# Fitting a nanobody to a 4Fe-4S dicluster protein

A glutamate on a helix stands out in this binding site, which is otherwise built almost entirely from loops. The target is a 4Fe-4S dicluster domain-containing protein from Chloroflexota, and the binder is a nanobody. All structures and binding effects described here were inferred by computation, not observed in experiments.

Target sequence: MQKQEEASMTCNDTRGPSITKLAPAKGRLVFDPQSCRTCRVCELVCSIFHEGVASPGLARLNIHFYEFEPENPVSATICHQCEDAPCIAACPADAMTREPDTGAVIILDHLCVGCMECRDACEWGVPKLHPALNIAIKCDLCSSRAGGPVCVEFCPVSGLALRYESEYYGQGRTHE

Starting nanobody: EVQLVESGGGLVQAGGSLRLSCVASGIILSGRALAWYRQPPGNERDWVATIYKDFTKYADSVKGRFTVSRDNAKNTLYLQMNSLEPEDTATYYCWDRRDRIWGQGTLVTVSS

Computed backbone of the complex, before any changes:
């Protein structure tokens, strides 16, 4: 018999997938549509870094242009690295977690079953389905990369249109 | 009392097949994410397969040889294991993600 009497009185059975509470992301991507020139370099470098190919469909952020919306003609679909992370709570396979060093919400592709419950739970619909692998993908702040988010590094108007802001300074302040 | 009870383990020759069952009581398995894990002797517990609705996922080491399935009418999770190898020797556990409950395990020994 599983030793559930003692372990089932706790939700912290260490032999299963971890539910250890991890710190929220130390920062997030911030987009200013007024400064963006819609060149989409951010999409290209993102897909190249993560997938090895330049493809907007595999980019983990997307820039949108609305020709007939003069007040708000540009927007971006970018993960907000939410503190409450409803995408993590919605994952039935425990494939979504936080990277320990950065706190970025990441998807463990070897566990992901491709159900997209995380997209439905996301207020902005950010996670997308990888069409070849049938797993969810989303921005992870390039947490495995020493130089940080490639999209910020290669944006031609970096520091204006697209930047990384640390929540450590984020009591209403922006850090570049 | 909520319980998951595995059965169907045993000794089998390499190349053989076994079907493991995990019967639940005290909970309804329908709609839950369920998984199989295995613990080889002297080693940590490794993930084997997950089922959620009609979605399935397998560890690379078992892909193509193992099939996870569920019978909601019998409240039972299954693992069909084909083409067994000595490296598949382990205690196999079922796992209910929602309530984070393990079964007791069933031993599978694959001989050369």
């Amino acid at each position: 018999m599983q030793k559930q009497e003692e372990a089932s009185m706790t939700c912290n059975d260490t032999r299963g997938p971890s539910i250890t509470k991890l710190a929220p992301a130390k920062g997030r991507l911030v987009f200013d549509p007024q400064s963006c020139r819609t060149c989409r370099v951010c999409e290209l470098v993102c897909s190249i870094f993560h997938e090895g190919v330049a493809s907007p469909g595999l980019a983990r952020l997307n820039i949108h242009f609305y020709e007939f919306e003069p007040e708000n003609p540009v927007s971006a679909t970018i993960c907000h690295q939410c503190e409450d992370a409803p995408c993590i709570a919605a994952c039935p396979a425990d494939a979504m977690t936080r990277e320990p060093d950065t706190g970025a919400v990441i998807i463990l592709d070897h566990l992901c079953v491709g159900c997209m419950e995380c997209r439905d739970a996301c207020e902005w619909g950010v996670p997308k389905l990888h069409p070849a692998l049938n797993i969810a993908i989303k921005c992870d702040l390039c947490s495995s990369r020493a130089g940080g988010p490639v999209c910020v590094e290669f944006c031609p108007v970096s520091g204006l249109a697209l930047r990384y802001e640390s929540e450590y300074y984020g009591q209403g302040r922006t850090h570049e | 009392e909520v319980q998951l009870v595995e059965s169907g383990g045993g000794l089998v020759q390499a190349g053989g097949s076994l079907r493991l069952s995990c019967v639940a009581s005290g909970i309804i398995l329908s709609g839950r994410a369920l998984a199989w894990y295995r613990q080889p002797p002297g080693n940590e517990r490794d993930w084997v397969a997950t089922i959620y609705k009609d979605f399935t996922k397998y560890a690379d080491s078992v892909k193509g040889r193992f099939t996870v399935s569920r019978d909601n009418a019998k409240n039972t999770l299954y693992l069909q294991m084909n083409s067994l190898e000595p490296e598949d020797t382990a205690t196999y556990y079922c796992w209910d993600r929602r309530d984070r409950i393990w079964g007791q395990g069933t031993l599978v020994t694959v001989s050369s």

Residues are numbered sequentially along each chain, without an antibody numbering scheme, and every replacement was made in the binder. In the starting model, the binder's CDR2 lay along target residues D109 to C115 and reached that glutamate, E117. Two CDR3 arginines paired with target D94, while CDR1 and several aromatic framework residues added packing.

1. Y52L, in CDR2, was predicted to bind far worse than the starting design. The tyrosine had rested against target P92, C115 and E117 and hydrogen-bonded to E117. Leucine has neither the ring nor the hydroxyl, which may be why this variant had no reliable binding mode.

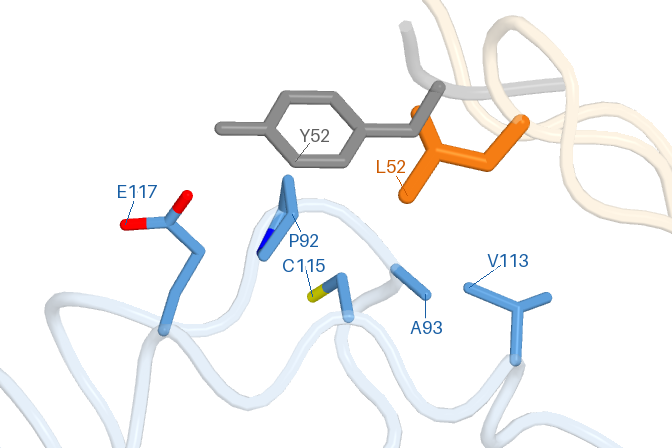
Y52L, with the old side chain in gray, the new one in orange, and target P92, C115 and E117 in blue. Here and below, any dashes link polar atoms that lie close in one sampled model; the description keeps to bonds found in a majority of the models.

2. With Y52N, predicted affinity fell sharply from the start, and the binder's placement became uncertain. Asparagine can donate a hydrogen bond, but it is probably too short to reach target E117 while also covering P92 and C115.

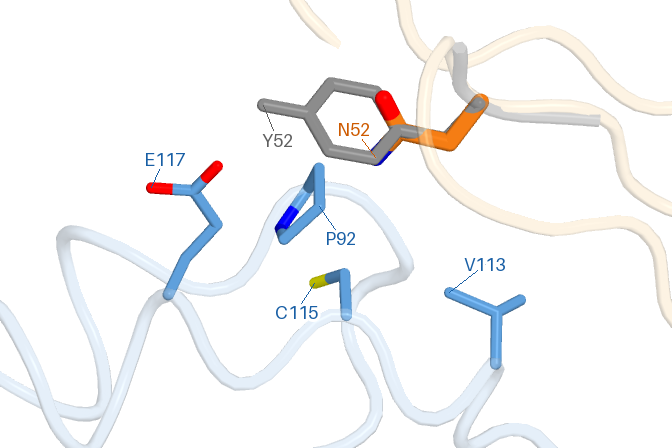
Y52N laid onto the earlier pose, near target P92, C115 and E117.

3. F55I, also in CDR2, was strongly disfavored by the calculation, so the starting design stood. The phenylalanine had covered target V113, G114 and C115, whereas the variant docked unconvincingly. Glycine leaves the backbone exposed, and a flat ring plausibly lies on it better than a branched side chain.

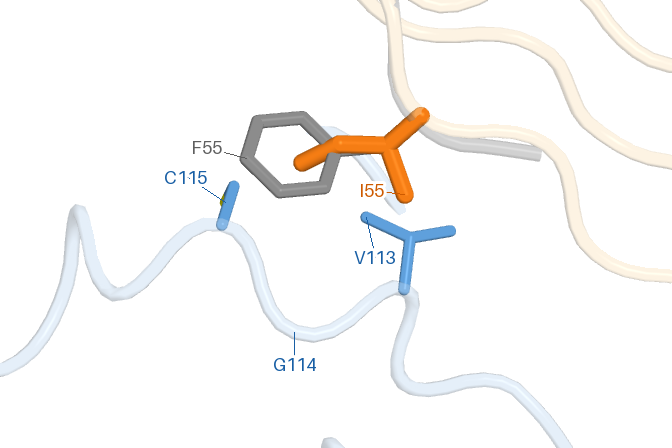
F55I laid onto the earlier pose, beside target V113, G114 and C115.

4. R97Y+R100A, in CDR3, gave a better predicted binder, which became the best design so far. Both salt bridges to target D94 disappeared, as did the hydrogen bond from binder R97 to the target's C91 backbone. In a shifted pose, Y97 lay against target A93 and D94, A100 only grazed target T14 to G16, and binder A33 gained contact with target A93. New packing may have outweighed the lost charge pairs, but neither replacement can be credited alone.

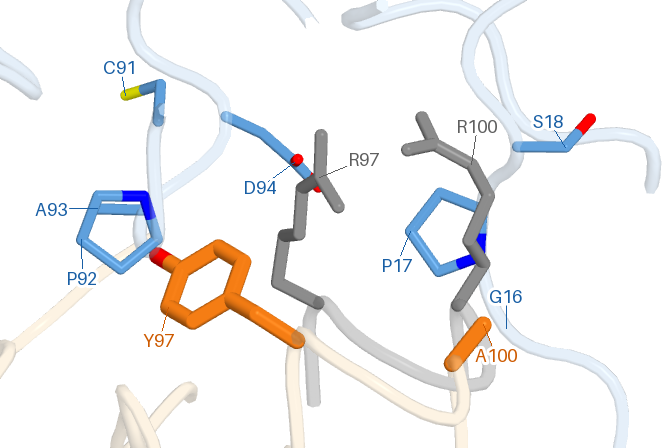
R97Y+R100A, with target G16 to S18 and C91 to D94.

5. K57F, in CDR2, was expected to hurt the new design badly. The lysine had hydrogen-bonded to the target backbone at D109 and C112 and leaned on H110 and C112. Phenylalanine cannot donate to backbone carbonyls, a likely reason that no dependable pose emerged.

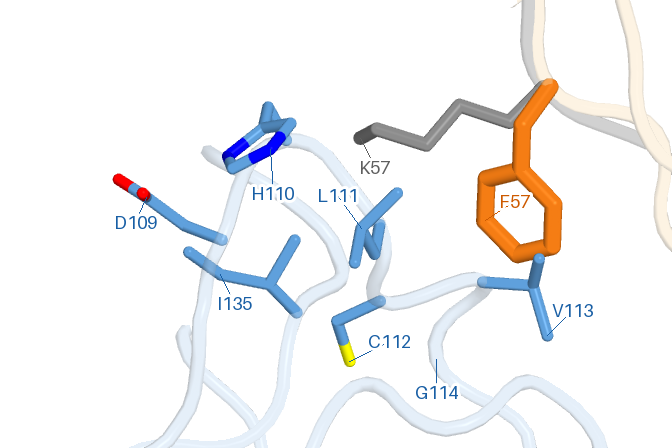
K57F laid onto the earlier pose, near target D109, H110 and C112.

6. Predicted affinity rose with Y97F, and the replacement was carried forward. The pose moved, but the ring still met target A93 and D94, so the contacts do not explain the gain. Perhaps the hydroxyl had been shedding water without finding a partner.

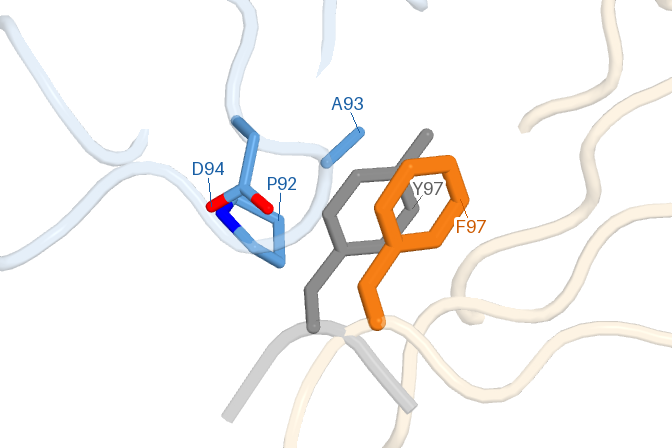
Y97F beside target P92, A93 and D94.

7. F55Y+K57Y was a much poorer predicted binder than the best design so far, with no trustworthy placement. One replacement added a hydroxyl to the ring over target V113 to C115, and the other removed the amine bonded to the target's C112 backbone. Trial 5 suggests that losing the lysine could be enough, leaving the effect of F55Y unknown.

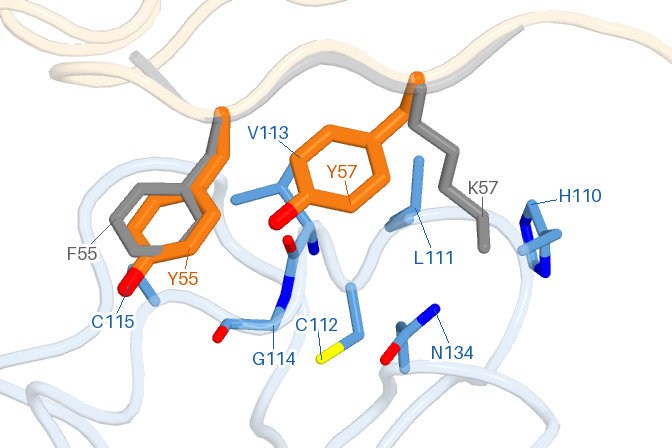
F55Y+K57Y laid onto the earlier pose, along target H110 to C115.

8. The calculation heavily disfavored F97L. Leucine touched the same target residues, A93 and D94, although the binder moved. The contacts alone give no explanation, but a broad ring may fit this surface better than a branched hydrophobic group.

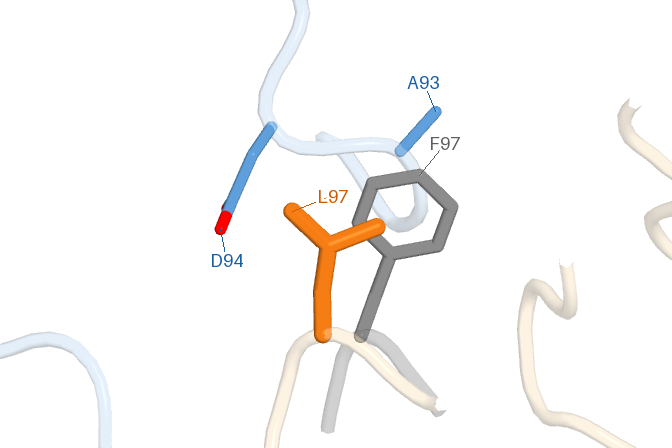
F97L with the old binder laid onto the new pose, beside target A93 and D94.

9. K57I+F97R was predicted to bind far worse, and its pose was uncertain. Isoleucine could not reproduce the lysine's hydrogen bond to the target's C112 backbone, while arginine took away the ring on target A93 and D94. Either loss, or both, could be responsible.

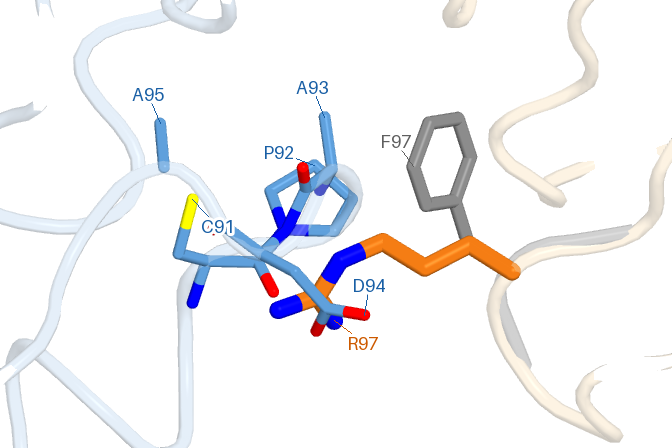
F97R laid onto the earlier pose, near target C91 to A95.

10. With F55W+W95S, predicted affinity fell steeply. The larger ring at 55 still covered target V113 to C115 in an altered pose, and CDR3 position 95 had no consistent target contact before or after. Extra bulk at 55 or lost support for CDR3 might be the cause, but the contacts do not settle it.

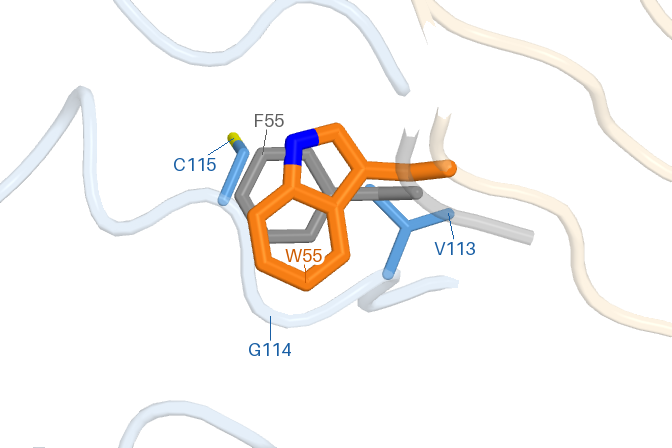
F55W beside target V113, G114 and C115.

11. T50N, in CDR2, was expected to hurt considerably. Threonine had sat against target V113, whereas asparagine hydrogen-bonded to the target's L111 backbone. As the binder shifted, its W102 met target R15, but its K57 lost the bond to target C112. The new contacts apparently did not repay those they displaced.

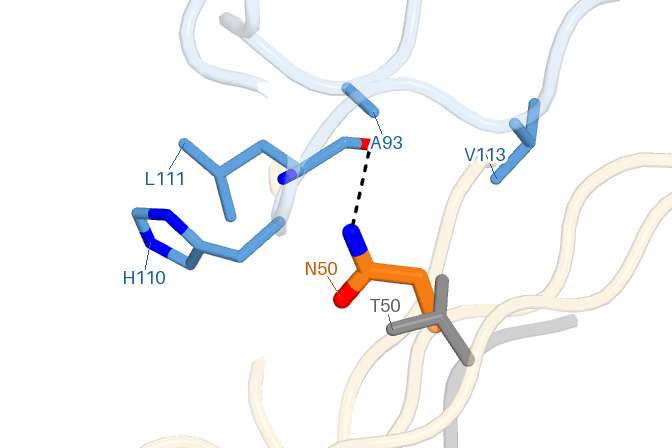
T50N with target A93, H110, L111 and V113.

12. Y52L, this time in the design carrying F97 and A100, again made a far poorer predicted binder. Without the tyrosine's packing on target P92 and C115 and its bond to E117, no credible pose was found. The altered CDR3 evidently could not compensate.

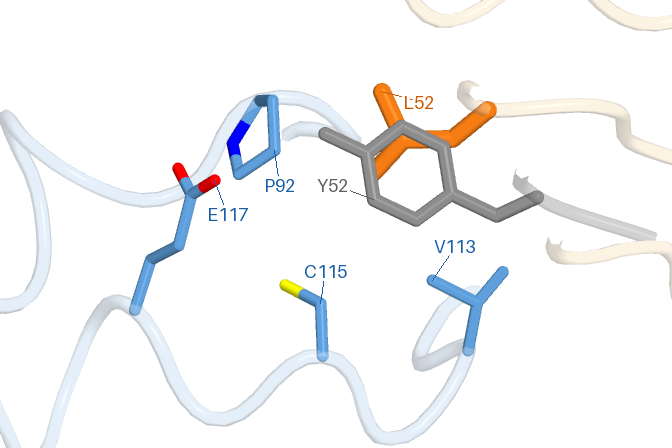
Y52L with target P92, V113, C115 and E117.

13. F55V was predicted to bind much worse than the best design so far and could not be placed reliably. Like isoleucine, valine branches close to the backbone and probably cannot span target V113 to C115 as the ring did.

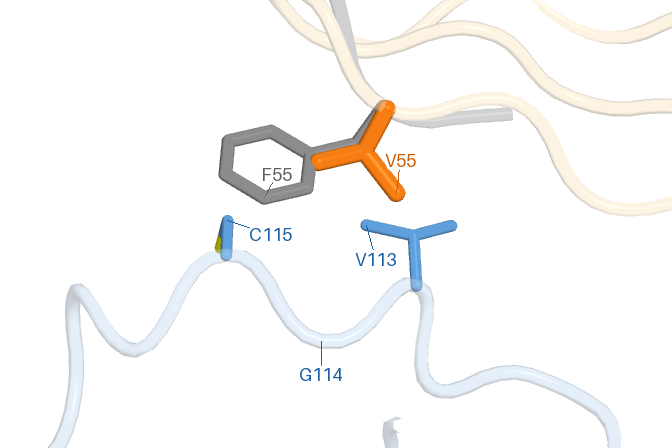
F55V laid onto the earlier pose, beside target V113, G114 and C115.

14. A100R was favored by the calculation and was kept. The alanine had made no lasting contact. The restored arginine formed a salt bridge with target D94, rested on I19 and hydrogen-bonded to the P17 backbone, while its own backbone bonded to that of target G16. The pose shifted, bringing binder W95 against G16 too. Arginine's length seems to let it link two target loops, so trial 4 may have gained despite R100A.

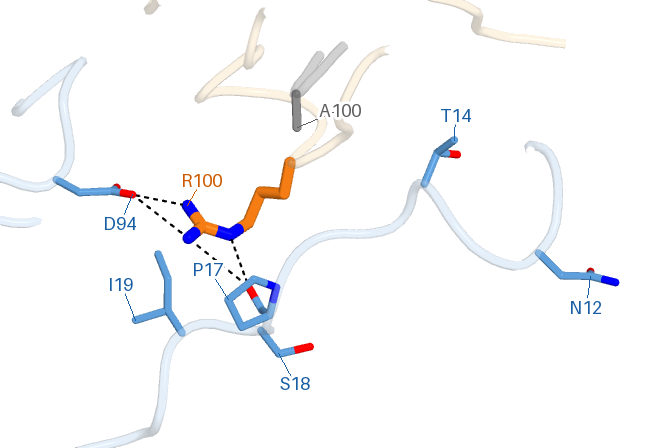
A100R with target T14, P17, I19 and D94.

15. A33L, in CDR1, brought a large fall in predicted affinity. The alanine's methyl group had been tucked against target P92 and A93. Leucine gave no convincing pose, probably because it needed more room than that spot offered.

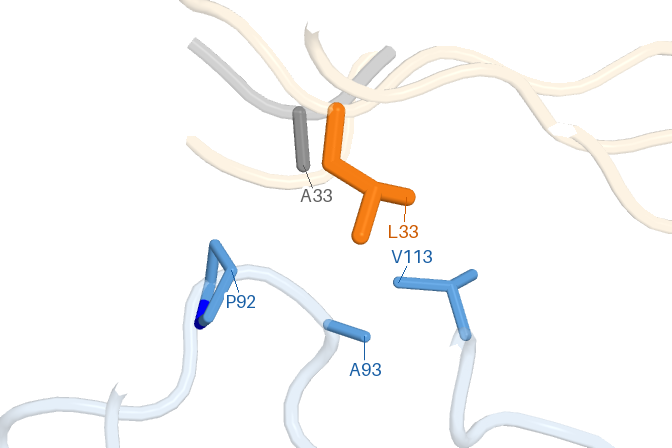
A33L near target P92, A93 and V113.

16. A33G was predicted to bind better and became the best design so far. Glycine only brushed target P92, giving up the alanine's packing on P92 and A93. The pose shifted, so removing the methyl group may have let neighboring residues settle more comfortably.

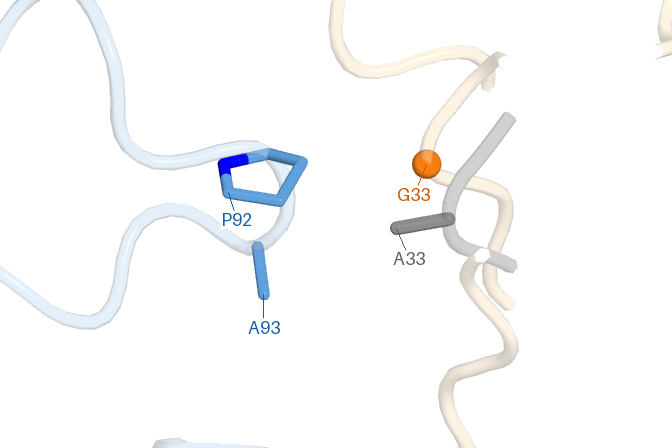
A33G beside target P92 and A93.

17. G33E was strongly disfavored by the calculation, with no dependable binding mode. Where glycine had just skimmed target P92, glutamate added bulk and a negative charge. Crowding would fit the leucine result as well, and repulsion from target D94 may have added to it.

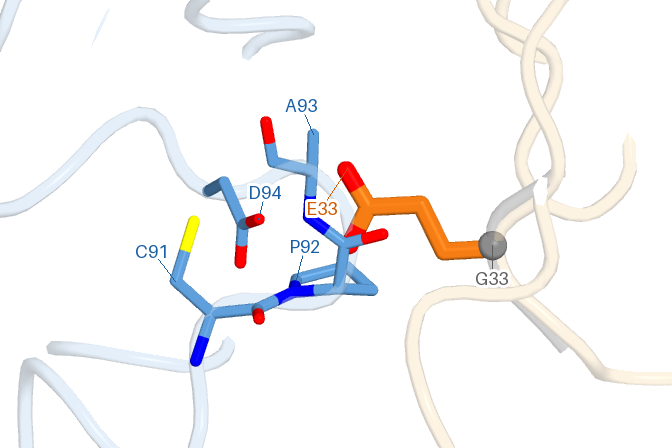
G33E laid onto the earlier pose, near target C91 to D94.

The best design overall came from trial 16. It differed from the start by only A33G+R97F, since position 100 had returned to arginine. It was predicted to bind far better than the starting nanobody, and its interface was modelled with confidence.

Final nanobody: EVQLVESGGGLVQAGGSLRLSCVASGIILSGRGLAWYRQPPGNERDWVATIYKDFTKYADSVKGRFTVSRDNAKNTLYLQMNSLEPEDTATYYCWDFRDRIWGQGTLVTVSS

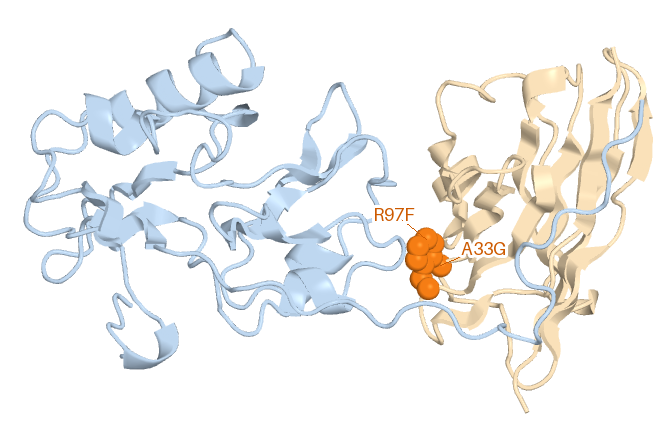
The final complex, with the target in pale blue, the binder in pale orange, and the A33G and R97F replacements as orange spheres.

The predictions favor a binder that holds this target with both CDR2 and CDR3. In CDR2, that means a tyrosine at 52 to cover target P92 and C115 and bond to E117, and a phenylalanine at 55 over target G114. It also means a lysine at 57 for the target backbone at D109 and C112, and a threonine at 50 against target V113. Binder K53 paired with target E117, and framework residues W47, Y93 and W102 added packing, but none of these was varied.

In CDR3, the predictions favor phenylalanine at 97 against target P92 to D94, and arginine at 100 to connect target D94 with the G16 to I19 loop. Binder W95 also rested on that loop, though it was never replaced alone. At CDR1 position 33, the smallest residue fared best.

The changes to avoid, on these calculations, are bulk at 33, non-aromatic side chains at 52, 55 or 97, and anything that removes or displaces the backbone hydrogen bonds made by the lysine at 57.